Side-chain swaps in a minibinder against a MarR-type protein

The starting design is a 65-residue minibinder that lays two helices against an HTH marR-type domain-containing protein from Bacteroidota.

Target sequence: MPAINERSTFIEETGIFFESLGMTRMAGRILGFLMVTDKEMVSFDELTQVLQASKSSISTNVKSLILVKFIKPITAPGDRKTYYTLSHDISWSEIFNKRMHELNHLISIFNKALNLRTNKKDTPAQWLNNAMEFYEWVGNEFPNLMKKWEEHQRNKTV

Starting design: DDDDDDKELAKIFRGFDKRMSKVQRFARENGGSEEGRESAVIRAMIIFTIYADKLKLFLRRRRRR

Folding the sequences together gives this model.
Amino acid sequence: MPAINERSTFIEETGIFFESLGMTRMAGRILGFLMVTDKEMVSFDELTQVLQASKSSISTNVKSLILVKFIKPITAPGDRKTYYTLSHDISWSEIFNKRMHELNHLISIFNKALNLRTNKKDTPAQWLNNAMEFYEWVGNEFPNLMKKWEEHQRNKTV
Amino acid sequence: DDDDDDKELAKIFRGFDKRMSKVQRFARENGGSEEGRESAVIRAMIIFTIYADKLKLFLRRRRRR
Repeated sequence: MPAINERSTFIEETGIFFESLGMTRMAGRILGFLMVTDKEMVSFDELTQVLQASKSSISTNVKSLILVKFIKPITAPGDRKTYYTLSHDISWSEIFNKRMHELNHLISIFNKALNLRTNKKDTPAQWLNNAMEFYEWVGNEFPNLMKKWEEHQRNKTV
Repeated sequence: DDDDDDKELAKIFRGFDKRMSKVQRFARENGGSEEGRESAVIRAMIIFTIYADKLKLFLRRRRRR
């Protein structure tokens, strides 16, 4: 039974989903394909062929995905090709902790900017206050969420 | 070219603001439930992660080569 239509549909839906979060649709399609392929790793040329995309499009999007650590490059002895796979050995805790520090730094910058403004109620000041309030809430809630996940993993292991 | 760089930077910030504003609205509408709050927080962190890295990549390319 071909799952090809289901896989193609999943790839496109995944592309649309990650596009809604700020990636390109092609980057999301690459992720979607790597999630459903039976291959452990996929070459650059395979990505162009399967996704029917230009080399420049694949190159740009692969670089973006490596930067956010969603995929990683792999080389093999005796093979000069680079392959790509989902990042399997990444510490999500470390990635998110680094992002939390950056978020807190951004909040600090917004607070300093607001304090330097004479008019604290014009449109830019309102934007700063709204952004700070939201990002502070995210920063307070996200560690609680990660703690719940860590407790879940701990209980799972015995 | 500096003008093209300024347009690209503005596009990154507009994209970030648009997506974060949608999450803010979702949080206001759904923040009464634990599930709604957790969804908003996760989406916000993913969007922040993506756009922080877009900005870092843009800045590296602009410095060149």

The binder's first helix meets target Trp127, Phe134 and Tyr135. Its second runs from target Trp137 and Leu145 past Arg99 to Leu67, and both helices touch the target around Leu21 and Gly22. All structures here are modelled, and their effects on binding are computed, not measured.

Round 1 puts phenylalanine in place of Asp17, alanine in place of Asp53 and glutamate in place of Lys56 in the binder. Asp17 hydrogen-bonds to target Trp127, Asp53 touches target Leu67 and Val68 and pairs with Arg99, and Lys56 pairs with target Glu102 close to the like charge of Arg99. The variant is predicted to bind better and becomes the current lead. Phe17 rests against target Phe110 and Trp127, while Ala53 and Glu56 touch target Leu67. A ring plausibly suits that aromatic patch better than a carboxylate, though the three swaps share the credit.

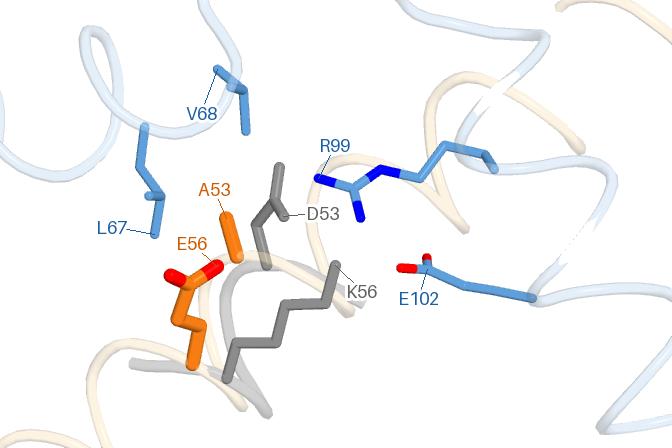
Alanine in place of Asp53 and glutamate in place of Lys56, with old side chains gray, new ones orange, and target Leu67, Val68, Arg99 and Glu102 blue. These views use one predicted model apiece and draw its polar contacts as dashes; a bond that most other predictions lack is treated as absent in the text.

Round 2 tries aspartate in place of Met20, phenylalanine in place of Gln24 and serine in place of Phe48. Met20 touches target Tyr135, Gln24 meets target Phe134 and the Asn130 backbone, and Phe48 lies against target Arg99, Glu102 and Leu103. This design ranks far lower than the current lead. It has no reliable modelled placement, so lost nonpolar contact at positions 20 and 48 is only a possible cause.

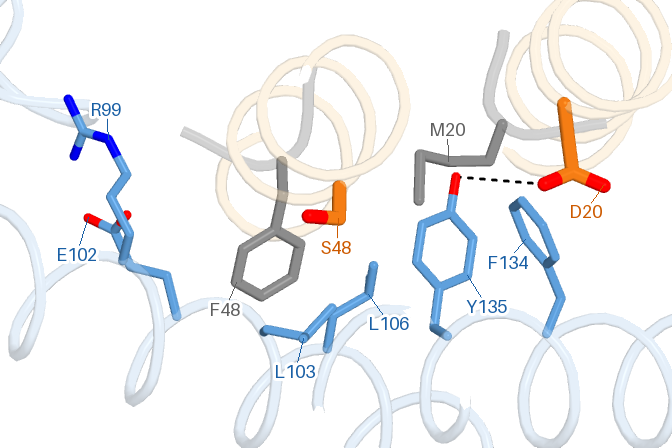
Serine in place of Phe48 and aspartate in place of Met20, with target Arg99, Leu103, Phe134 and Tyr135.

Round 3 brings tyrosine in place of Glu34, phenylalanine in place of Ile47 and tyrosine in place of Leu57. Glu34 forms a salt bridge with target Lys148, Ile47 touches target Leu21, and Leu57 meets target Ser64 and Leu67. The combination underperforms by a wide margin in silico. Its position on the target is uncertain, and either the added bulk or the missing charge could be responsible.

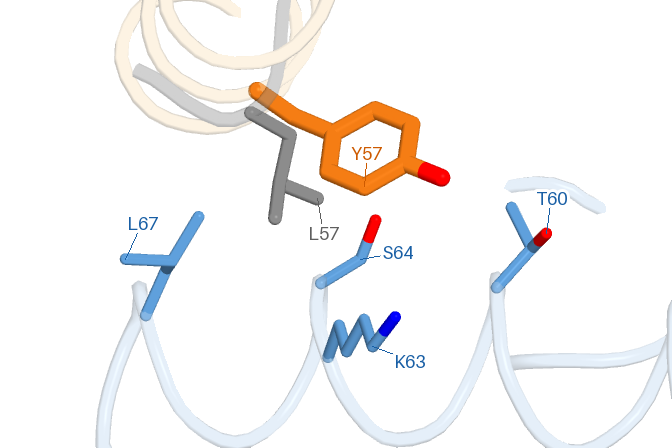
Tyrosine in place of Leu57, with target Thr60, Lys63, Ser64 and Leu67.

Round 4 makes one swap, methionine in place of Phe48, whose ring lies against target Arg99, Glu102 and Leu103. It ranks higher and is carried forward. Met48 keeps target Arg99 and Leu103 but leaves Glu102. Elsewhere, binder Gln24 adds a hydrogen bond to target Asn130, and binder Ala27 reaches target Trp137, while a few other contacts drop away. A flexible nonpolar chain may fit here better than a rigid ring, letting the helices settle differently.

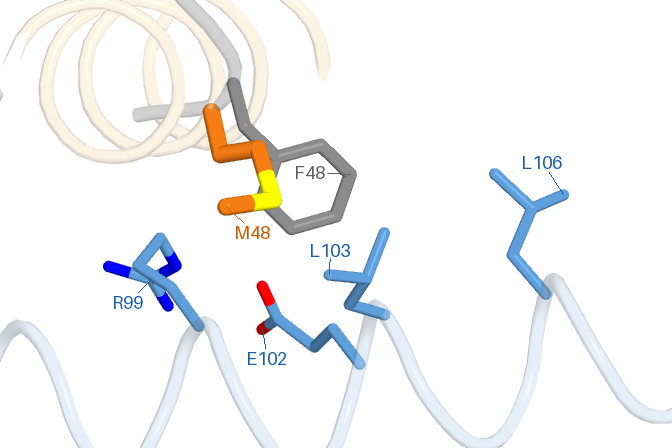
Methionine in place of Phe48, with target Arg99, Glu102, Leu103 and Leu106.

Round 5 sets leucine in place of Glu38 and aspartate in place of Thr49. Glu38 touches target Leu145 and pairs with Lys148, while Thr49 grazes target Val68, Ile95, Phe96 and Arg99. The pair is computed to be strongly unfavorable. No dependable arrangement emerges, but a carboxylate in the mostly nonpolar surroundings of position 49 could be costly to strip of water.

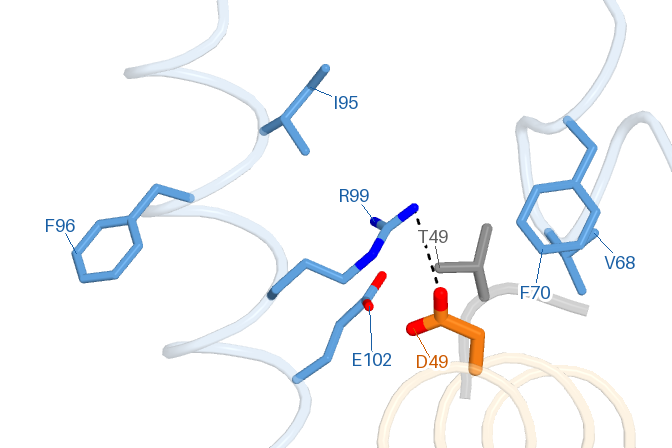
Aspartate in place of Thr49, with target Val68, Phe70, Ile95, Phe96 and Arg99.

Round 6 tests alanine in place of Glu38 and arginine in place of Ala52. Glu38 still meets target Leu145 and Lys148, and Ala52 touches target Arg99. The design outperforms the current lead in silico and replaces it. Ala38 gives up the salt bridge and only brushes target Leu145. Arg52 lies along target Arg99 and pairs with Glu102, and binder Arg37 gains a salt bridge to target Glu141. The new pairings may outweigh repulsion between the neighboring arginines, although neither swap is tested alone.

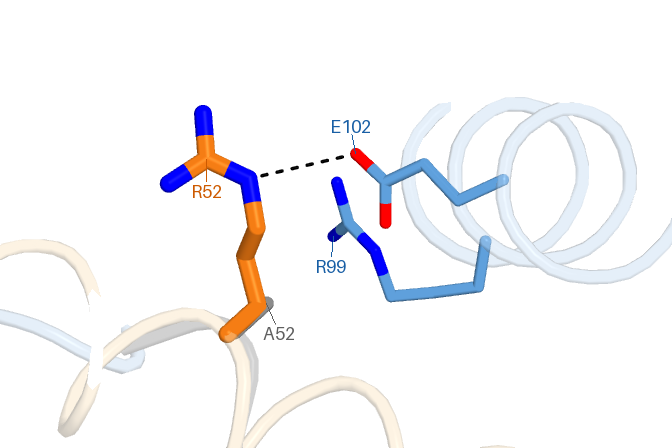
Arginine in place of Ala52, with target Arg99 and Glu102.

Round 7 combines methionine in place of Val23, histidine in place of Gln24 and tryptophan in place of Ile47. Val23 and Gln24 touch target Phe134, Gln24 also hydrogen-bonds to target Asn130, and Ile47 meets target Leu21. The result is predicted to bind far worse. Crowding by the larger side chains is plausible, but the modelled complex is too uncertain to show it.

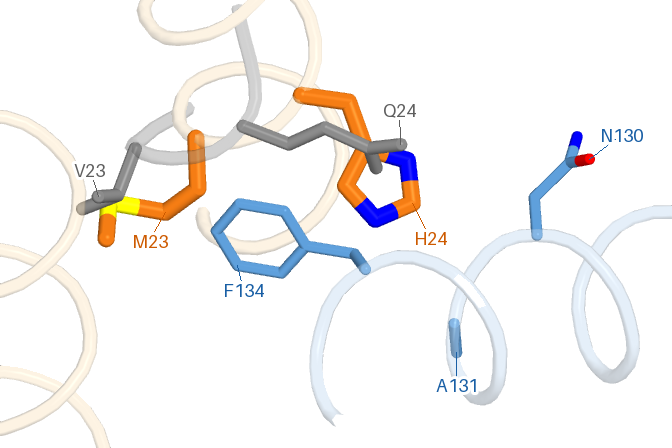
Histidine in place of Gln24 and methionine in place of Val23, with target Asn130, Ala131 and Phe134.

Round 8 uses lysine in place of Arg28, glycine in place of Ala44 and leucine in place of Ala53. Arg28 has no consistent partner, Ala44 touches target Val138, and Ala53 sits against target Leu67 and Val68. This set ranks far worse, and it cannot be placed with confidence. Glycine may loosen the helix, or leucine may need more room than position 53 offers.

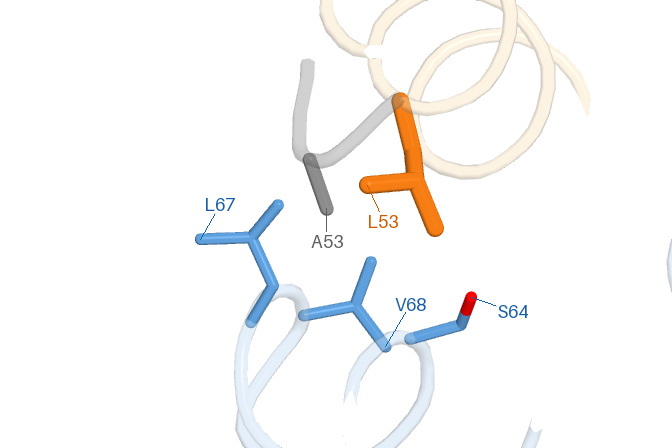
Leucine in place of Ala53, with target Ser64, Leu67 and Val68.

Round 9 puts aspartate in place of Arg37, which lies against target Trp137 and pairs with Glu141. The swap is computed to be unfavorable. Asp37 still touches target Trp137, but the salt bridge is gone and binder Ala27 loses its contact with that ring. A short acidic side chain probably makes a poorer neighbor for the target's glutamate than a long basic one.

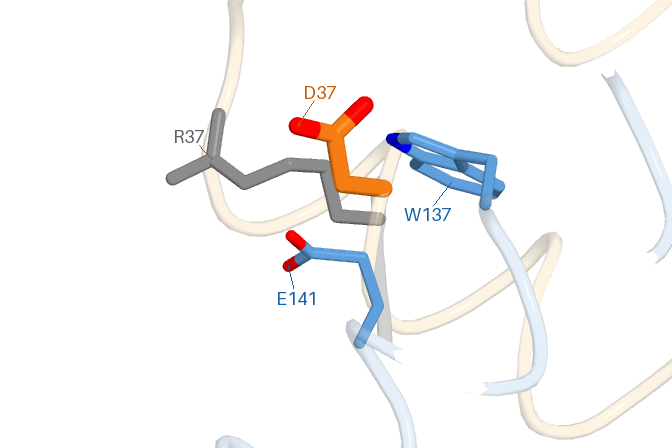
Aspartate in place of Arg37, with target Trp137 and Glu141.

Round 10 has tyrosine in place of Phe17, isoleucine in place of Val41 and glutamate in place of Arg52. Phe17 touches target Phe110 and Trp127, Val41 nestles among target Trp137, Glu141, Phe142 and Leu145, and Arg52 pairs with target Glu102. The variant ranks much lower. Tyr17 loses target Phe110, and Ile41 loses target Leu145. Glu52 pairs with target Lys98 and Arg99 but sits near the like charge of Glu102. The new salt bridges apparently do not make up for that repulsion and the poorer nonpolar fit.

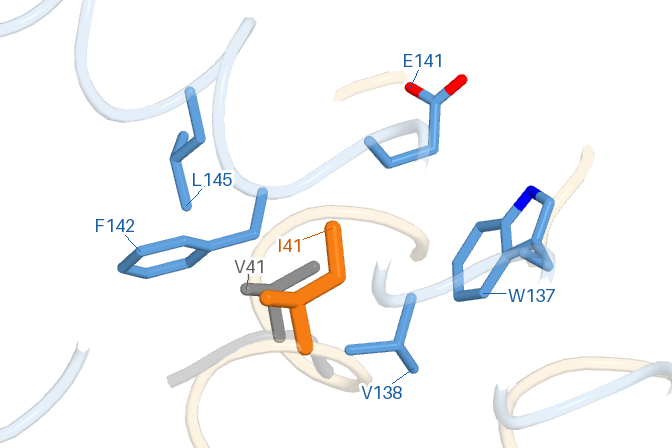
Isoleucine in place of Val41, with target Trp137, Val138, Glu141, Phe142 and Leu145.

Round 11 restores two starting residues, aspartate in place of Phe17 and phenylalanine in place of Met48. Phe17 meets target Phe110 and Trp127, and Met48 meets target Arg99 and Leu103. Predicted binding is far worse. Asp17 hydrogen-bonds to target Trp127 but loses Phe110, and Phe48 again touches target Glu102. This agrees with round 4 and suggests that the ring at position 17 matters too, though its share is not isolated.

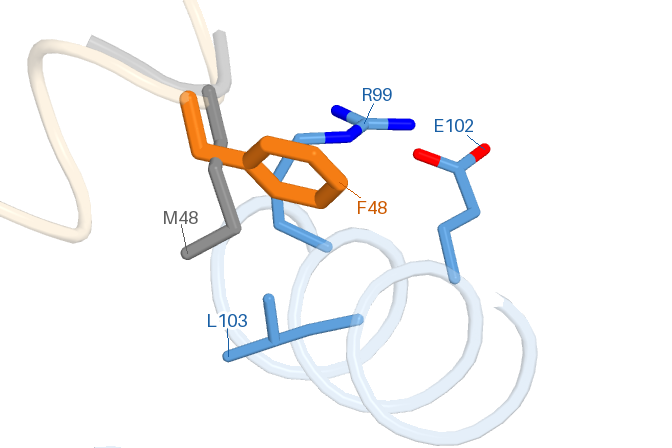
Phenylalanine in place of Met48, with target Arg99, Glu102 and Leu103.

Round 12 tries phenylalanine in place of Arg60, which only skims target Leu67. The design ranks about the same, and the current lead stays. Phe60 finds no lasting partner, so this position probably lies outside the working interface.

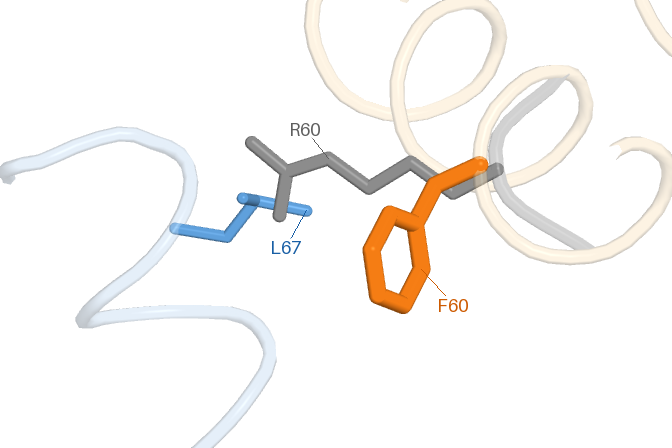
Phenylalanine in place of Arg60, with target Leu67.

Round 13 sets valine in place of Ile47, a neighbor of target Leu21. Predicted binding is essentially unchanged, and the swap is not kept. Val47 holds the same contact, so a slightly smaller branched side chain seems sufficient. The salt bridge from binder Arg37 to target Glu141 also disappears, which suggests that its loss alone does not explain round 9.

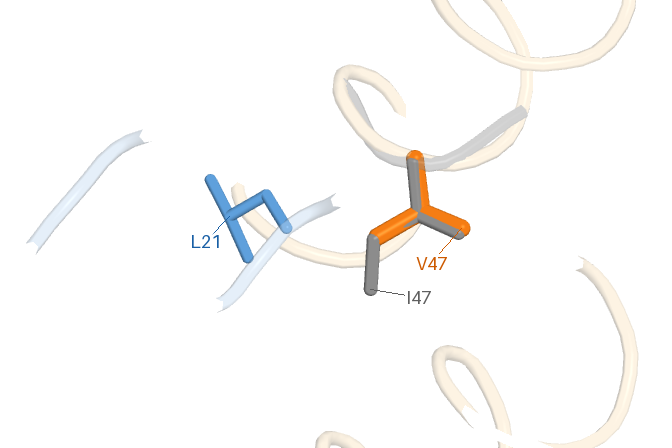
Valine in place of Ile47, with target Leu21.

Round 14 pairs alanine in place of Ile47 with phenylalanine in place of Leu57. Ile47 rests on target Leu21, while Leu57 now only grazes target Leu67. The pair underperforms in silico. Phe57 makes fuller contact with target Leu67, but Ala47 hardly reaches target Leu21, and binder Arg19 loses its hold on target Gly22 and the Glu19 backbone. Alanine may be too small to support this region, though an effect of Phe57 cannot be excluded.

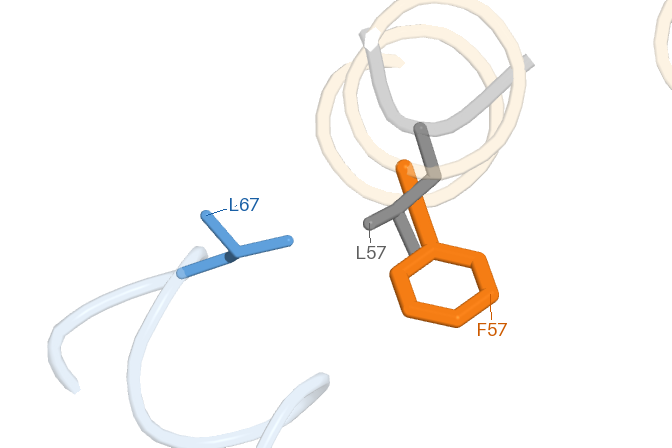
Phenylalanine in place of Leu57, with target Leu67.

Round 15 brings methionine in place of Val23, phenylalanine in place of Gln24 and tyrosine in place of Arg60. Val23 and Gln24 flank target Phe134, Gln24 hydrogen-bonds to target Asn130, and Arg60 brushes target Leu67. Together they are computed to be highly unfavorable. Met23 keeps target Phe134, Tyr60 has no stable contact, and Phe24 touches target Asn130, Glu133 and Phe134 without the hydrogen bonds. Losing those bonds is one likely cost, and the length of Met23 may be another.

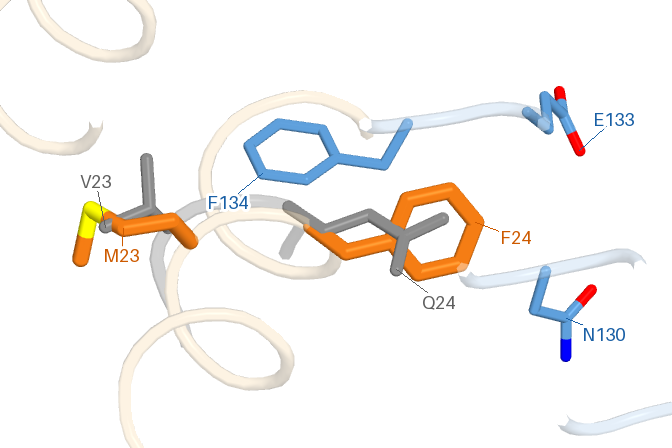
Phenylalanine in place of Gln24 and methionine in place of Val23, with target Asn130, Glu133 and Phe134.

Round 16 tests leucine in place of Gln24 and leucine in place of Ile46. Gln24 engages target Asn130 and Phe134, and Ile46 touches target Leu21. The variant ranks worse. Leu46 adds target Phe70 and Phe96, while Leu24 keeps only target Phe134. The extra nonpolar contact may not repay the lost hydrogen bonds, though the two effects are not separated.

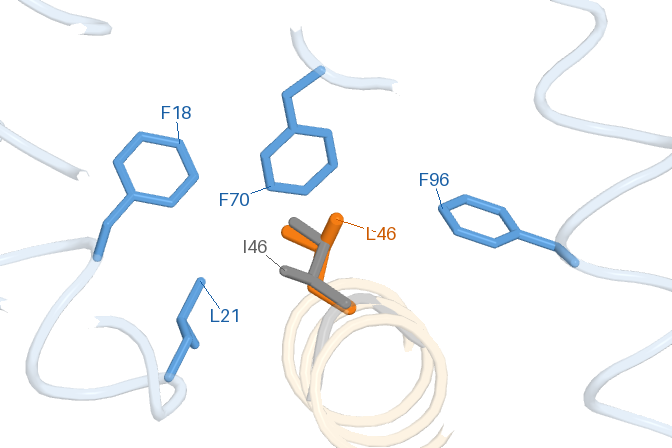
Leucine in place of Ile46, with target Phe18, Leu21, Phe70 and Phe96.

The best design overall is the one from round 6, carrying Phe17, Ala38, Met48, Arg52, Ala53 and Glu56. It is predicted to bind far better than the start, with a confidently modelled interface.

Final design: DDDDDDKELAKIFRGFFKRMSKVQRFARENGGSEEGRASAVIRAMIIMTIYRAKLELFLRRRRRR

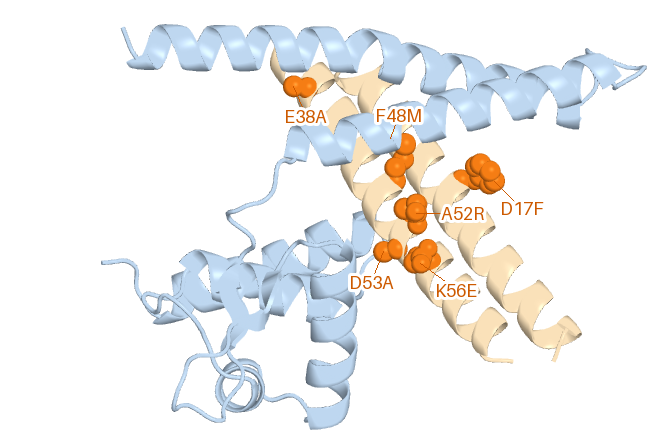
The final complex, with the target pale blue, the binder pale orange and side chains that differ from the start as orange spheres.

The predictions favor a binder that covers this target's nonpolar patches with closely sized side chains. That means phenylalanine at 17 against target Phe110 and Trp127, methionine at 48 beside target Leu103, and isoleucine or valine at 47 on target Leu21. The best design also has compact residues at 23, 41, 44 and 53. Among polar contacts, the predictions favor glutamine at 24 for target Asn130, arginine at 37 by target Trp137 and Glu141, and arginine at 52 for target Glu102. Position 60 appears to matter little.

They disfavor aspartate at 37 and phenylalanine at 48, each tested alone. On the weaker evidence of combined swaps, they also argue against acids at 17, 20, 49 and 52, glycine at 44, alanine or an aromatic ring at 47, and trading the hydrogen bonds at 24 for nonpolar bulk.